# Side chain by side chain: a minibinder for ribosomal protein uL24

The target is the bacterial large ribosomal subunit protein uL24.

Target sequence: MIMKIRKGDTIKVLIGKDKGKTGQVERIFPKTRGVLILSVNEYKRHVKSRARNPASRQGGQKSEIITITKPLPISNVALICPKCKKPTRIGFQIEKGKKIRICKKCSKAID

Starting binder sequence: DTEYLMEMIEYIYEKLDILADPYPEEIRELMDRFEEIYEGEDIDIDEVEAIRNEVAAIYEDYKAAQ

Every structure here, and every verdict on whether a swap helps or hurts binding, is computed rather than measured.

## Step 1: T2A

With T2A, predicted affinity is neither gained nor lost. The binder's Thr2, in helix 1, rests against the target's Glu64 and Ile66, while the shorter alanine only grazes them. That packing seems to contribute little. The starting sequence remains the working design.

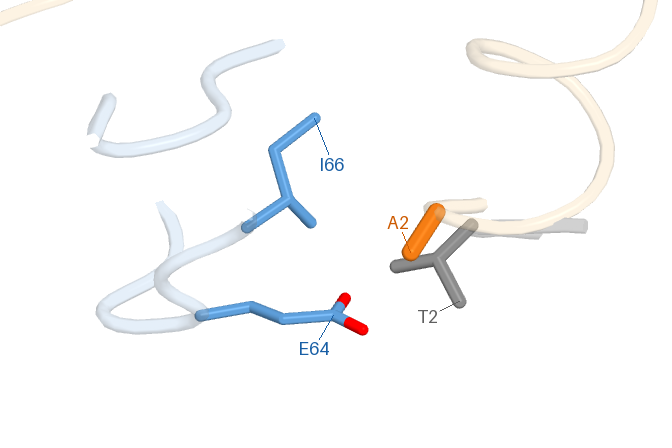
T2A beside target Glu64 and Ile66, with the old side chain in gray, the new one in orange and the target's residues in blue. In every panel, a dashed line is a polar contact in that particular model; the text goes by what most predictions agree on, which may be fewer bonds.

## Step 2: Y38L

After Y38L, modelled binding moves upward. In helix 2, the binder's Tyr38 lies against target Ile68 and Lys70, and its backbone hydrogen-bonds to target Arg45. Leucine keeps that bond and the Lys70 contact but lets go of Ile68. Binder Ile43, Ile45 and Asp46 also lose contacts.

Leucine may suit the hydrocarbon stem of the lysine better than a bulky ring does, though the contacts alone don't explain the gain. Y38L enters the working design.

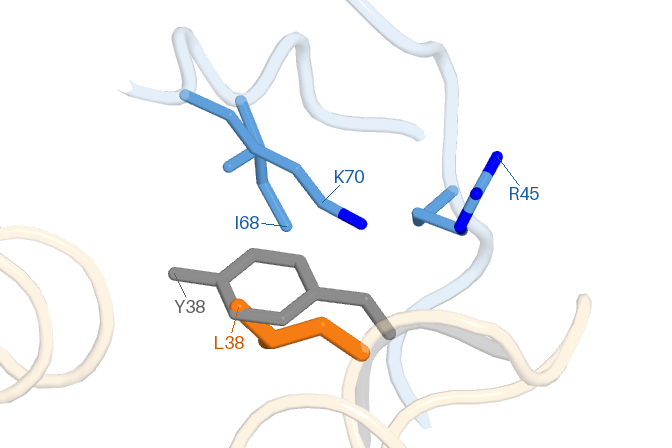
Y38L with target Arg45, Ile68 and Lys70.

## Step 3: D1W and E41F

The variant with D1W and E41F is predicted to bind far worse than the working design. At the binder's N-terminus, Asp1 has no steady partner, whereas tryptophan reaches target Ser49. In the loop after helix 2, binder Glu41 makes a backbone-to-backbone hydrogen bond with target His46. Phenylalanine loses it, and the neighboring Gly40 loses its bond to target Arg45.

Although binder Ile45 regains a backbone bond to target Lys48, the loop's pairing with the target strand looks disturbed, which may account for part of the drop. Neither swap is kept.

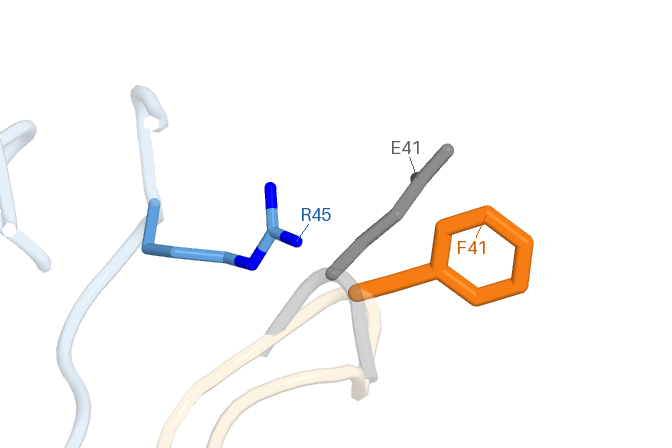
E41F with target Arg45.

## Step 4: E10A and I45L

For E10A with I45L, the prediction is essentially no change in affinity. Alanine removes the salt bridge between Glu10, in binder helix 1, and target Arg27. In helix 3, binder Ile45 touches target Val47 and Arg50, and leucine retains only Val47. Unless the swaps offset each other, the lost contacts appear dispensable, as salt bridges exposed to water often are. The working design stays as it is.

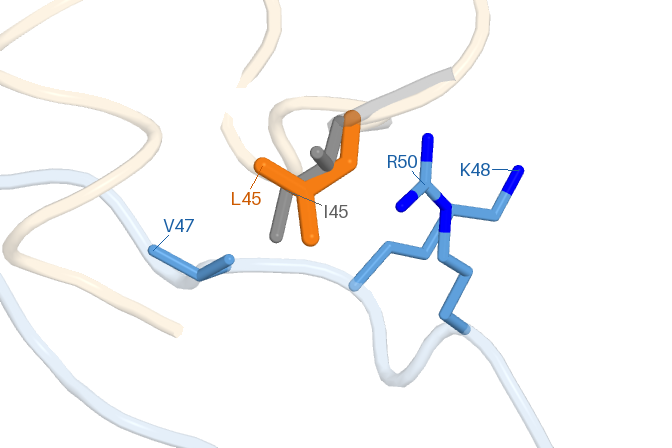
I45L with target Val47, Lys48 and Arg50.

## Step 5: L38Y and G40S

As a result of L38Y and G40S, predicted affinity is lost. The binder's restored Tyr38 again touches target Ile68 as well as Lys70, and Ser40 in the loop keeps glycine's backbone bond to target Arg45. Step 2 suggests that the tyrosine could explain the decline despite its added contact, while serine's share is unknown. Both swaps are dropped.

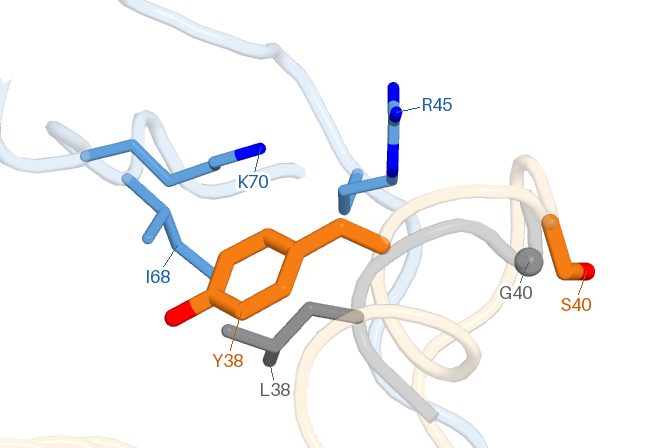
L38Y and G40S with target Arg45, Ile68 and Lys70.

## Step 6: D17F and M31H

In the model, binding falls sharply after D17F and M31H. The binder's Asp17, in helix 1, nestles against target Phe29 and Lys31, hydrogen-bonding to the backbone of Lys31 and Thr32 and to the Thr32 side chain. Binder Met31, in helix 2, leans on the same threonine.

The variant cannot be placed reliably on the target, so its contacts are unknown. A phenyl ring cannot replace a carboxylate's hydrogen bonds, which is a plausible cause, but histidine may contribute too. Neither is carried forward.

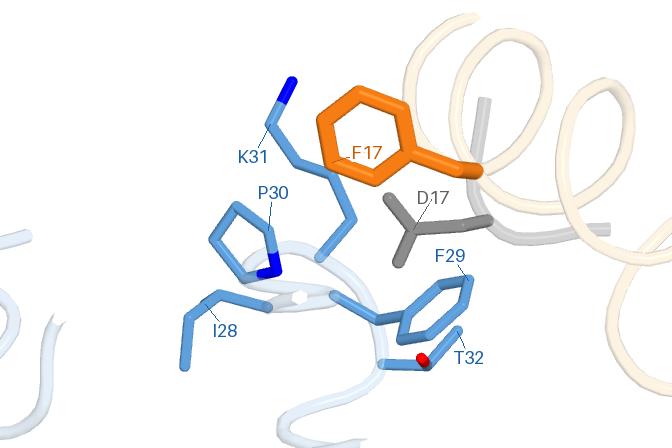
D17F with target Phe29, Pro30, Lys31 and Thr32.

## Step 7: E35R

According to the prediction, the E35R variant binds worse than the working design. Glu35, in binder helix 2, forms a salt bridge with target Lys70. Arginine finds no lasting partner, and binder Ile9 also slips off target Ile68. The likely problem is charge reversal, which puts a positive group near the lysine. Glu35 stays.

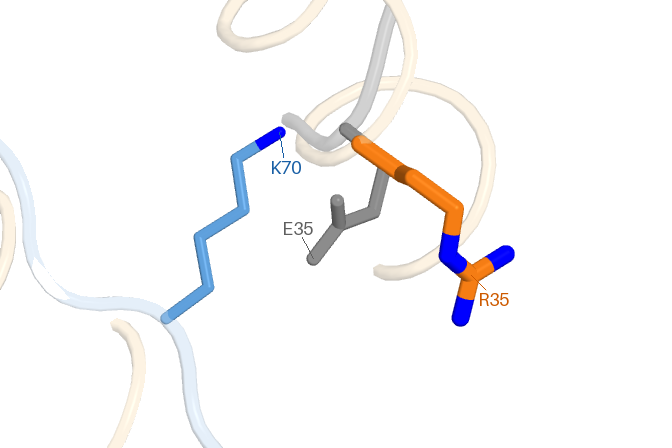
E35R with target Lys70.

## Step 8: L5F, I9K and D17E

The predicted outcome of L5F, I9K and D17E, all in helix 1, is a loss of affinity. Binder Phe5 keeps leucine's contacts with target Val47 and Ile66 and adds Ile68. Binder Lys9 trades isoleucine's packing against Ile68 for a hydrogen bond to the backbone of target Thr69. Binder Glu17 preserves aspartate's interactions and also touches target Pro30.

Added contacts need not mean a better fit. A charge beside a hydrophobic patch could be costly, as could crowding by larger side chains, but the effects can't be separated here. All three swaps are discarded.

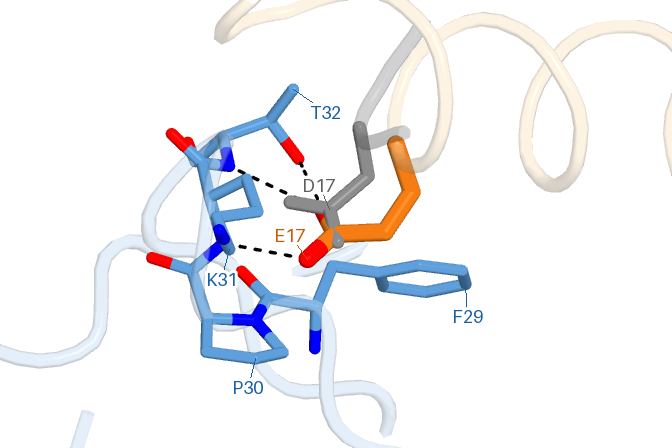
D17E with target Phe29, Pro30, Lys31 and Thr32.

## Step 9: G40W, D42H and I45D

Together, G40W, D42H and I45D cost the design predicted affinity. In the binder's loop, Trp40 keeps the backbone bond to target Arg45, while His42 lies against target His46 instead of Lys48, aspartate's partner. Binder Asp45 gives up isoleucine's packing with target Val47 and Arg50 and merely brushes Lys48.

Leucine at position 45 keeps the Val47 contact and is tolerated in step 4, so losing hydrophobic cover there is a reasonable suspect. The working design is unchanged.

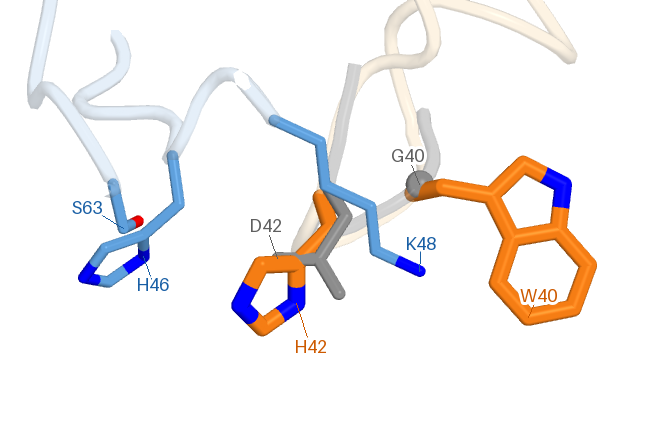
D42H and G40W with target His46, Lys48 and Ser63.

## Step 10: Y13W and E49Q

Computed binding moves downward after Y13W and E49Q. In binder helix 1, tryptophan meets the same target rings as Tyr13, those of Phe29 and Pro71. In helix 3, neutral glutamine loses the salt bridge from binder Glu49 to target Arg50. Either the missing charge or the bulkier ring could be responsible, and neither swap is adopted.

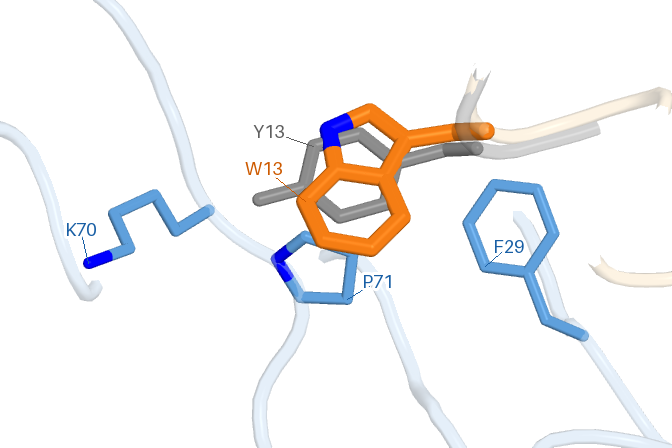
Y13W with target Phe29, Lys70 and Pro71.

## Step 11: D1W

With D1W alone, the binder is expected to bind worse than the working design. Tryptophan again settles against target Ser49, where Asp1 has no stable contact. Target Ile68 also exchanges binder Ile9 for Met6 and Leu38. These shifts offer no clear reason for the decline.

The loss is smaller than in step 3, suggesting that E41F adds damage of its own there. Asp1 is retained.

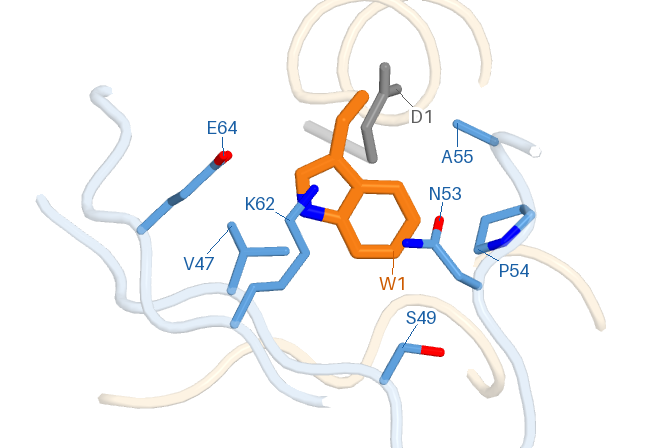
D1W with nearby target residues, including Val47, Ser49 and Glu64.

## Step 12: A20I, E35Y and L38A

For A20I, E35Y and L38A, the model gives a large loss of affinity. Beforehand, Ala20 in binder helix 1 skims target Lys31 and Thr32, while binder Glu35 and Leu38 engage target Lys70. The variant has no trustworthy bound arrangement to inspect. Removing both a charge partner and a packing partner from that lysine may be the trouble, though isoleucine's effect is unresolved. The swaps are set aside.

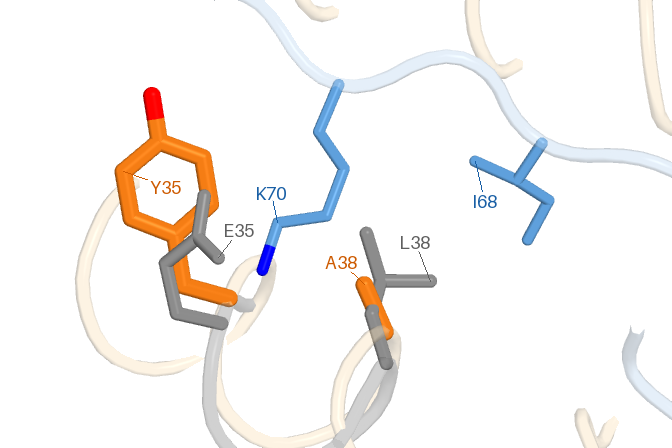
L38A and E35Y with target Ile68 and Lys70.

## Step 13: L16F

L16F leaves predicted affinity about where it is. Whether leucine or phenylalanine, this residue in binder helix 1 makes only glancing contact with target Thr32, so the ring apparently has little to work with. The working design keeps Leu16.

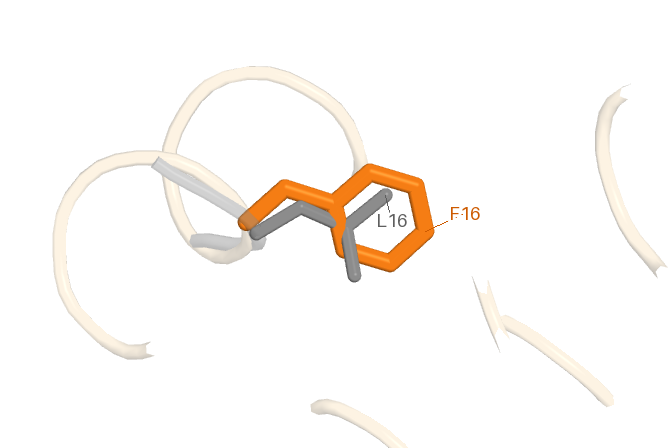
L16F, with no target residue near enough to be drawn.

## Step 14: M31D and L38V

Modelled binding drops steeply after M31D and L38V. Binder Asp31 loses methionine's contact with target Thr32. Binder Val38 keeps the backbone bond to target Arg45 but no longer reaches Lys70. Both swaps strip nonpolar packing from helix 2, and both bring in residues less suited to a helix, so either could matter. Neither is kept.

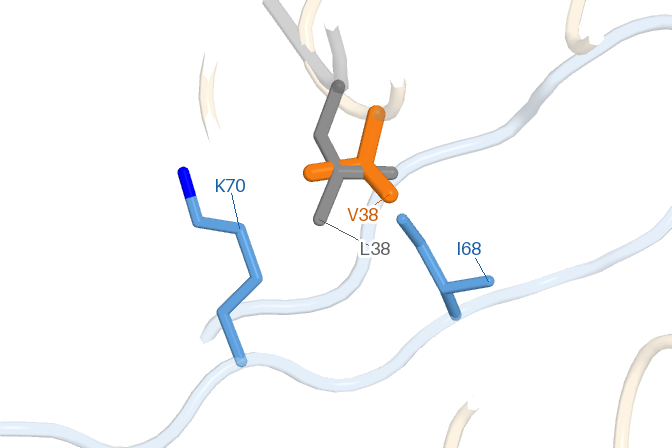
L38V with target Ile68 and Lys70.

## Step 15: A20V and D42Y

The variant carrying A20V and D42Y is predicted to bind better than the working design. Binder Val20 sits against target Lys31 and Thr32, which alanine hardly reaches. In the binder's loop, Tyr42 lies against target His46, whereas aspartate touches Lys48.

Valine may fill a small gap, and tyrosine offers the histidine a broad aromatic surface. Binder His42 also meets that histidine in step 9, however, so the contact is no guarantee of a gain. Both swaps join the working design, their separate effects unknown.

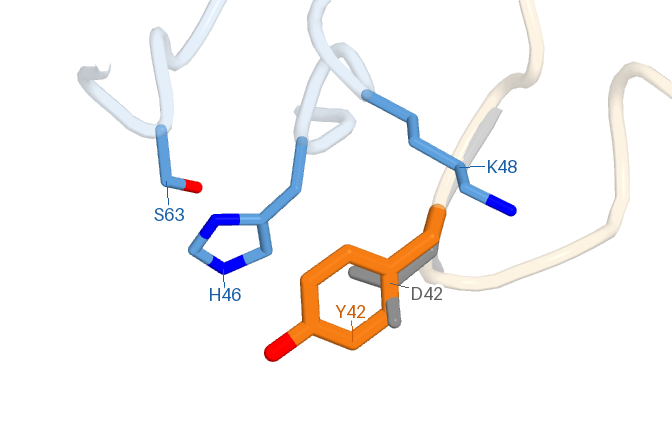
D42Y with target His46, Lys48 and Ser63.

## Step 16: D1S, E39D and G40N

As a result of D1S, E39D and G40N, predicted affinity is gained. Binder Ser1 has no steady contact, where aspartate grazes target Arg50. At the end of binder helix 2, Asp39 preserves glutamate's salt bridge to target Lys70, and the adjacent Asn40 preserves the backbone bond to target Arg45.

Such similar contacts leave the gain unexplained. A shorter acid has less flexibility to lose on binding, and asparagine tolerates many of glycine's turn shapes, but neither idea is tested separately. All three swaps are kept.

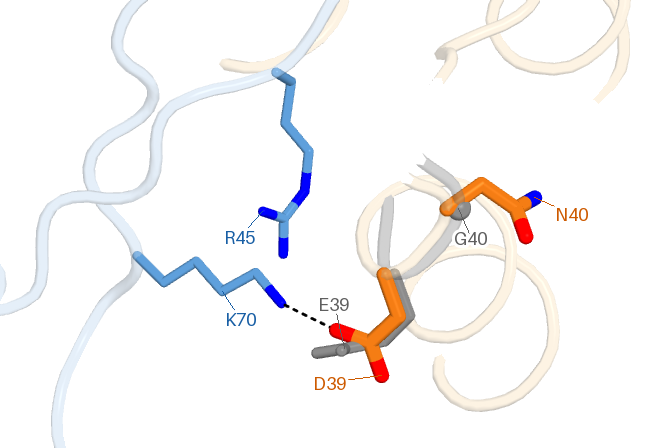
E39D and G40N with target Arg45 and Lys70.

## What uL24 wants from a binder

The best design combines D1S, A20V, Y38L, E39D, G40N and D42Y. It is predicted to bind far better than the starting sequence, and its interface is modelled with confidence.

Final binder sequence: STEYLMEMIEYIYEKLDILVDPYPEEIRELMDRFEEILDNEYIDIDEVEAIRNEVAAIYEDYKAAQ

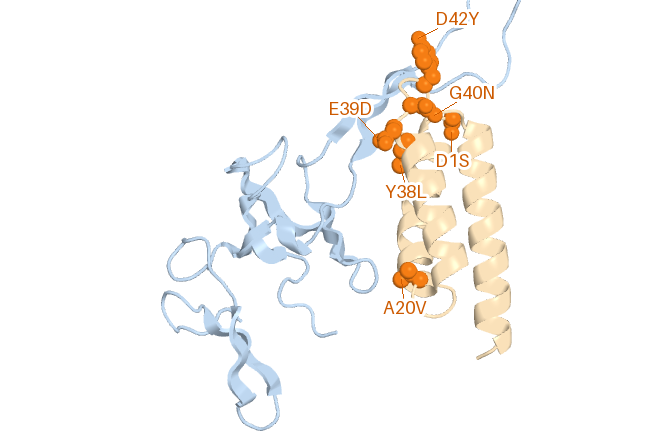
The whole final complex, with the target in pale blue, the binder in pale orange and side chains that differ from the start as orange spheres.

Along binder helix 1, the predictions favor designs with nonpolar side chains facing nonpolar patches: Leu5 and Met6 against the target's Val47, Ile66 and Ile68 cluster, and Tyr13 against its Phe29 and Pro71. The binder's Asp17 hydrogen-bonds to the target loop at Lys31 and Thr32, with binder Val20 and Met31 packing alongside.

Around target Lys70, they favor acids at binder positions 35 and 39 and a medium-sized aliphatic residue at 38. Asp39 holds the salt bridge in the final model. Leucine at 38 is the only gain traced to a single swap, while valine and alanine there appear only in much poorer combinations.

In the binder's loop, the favored design bonds through its backbone, from Asn40, Glu41 and Ile43 to the target's Arg45, His46 and Lys48. It also sets aromatic Tyr42 by target His46, hydrophobic Ile45 on target Val47, and acidic Asp46 and Glu49 by target Arg50.

The predictions argue against tryptophan at binder position 1, arginine at 35 and probably phenylalanine at 41. Less directly, since these swaps come in combinations, they caution against a nonpolar ring at 17 and against charges in place of the hydrophobic residues at 9, 31 and 45.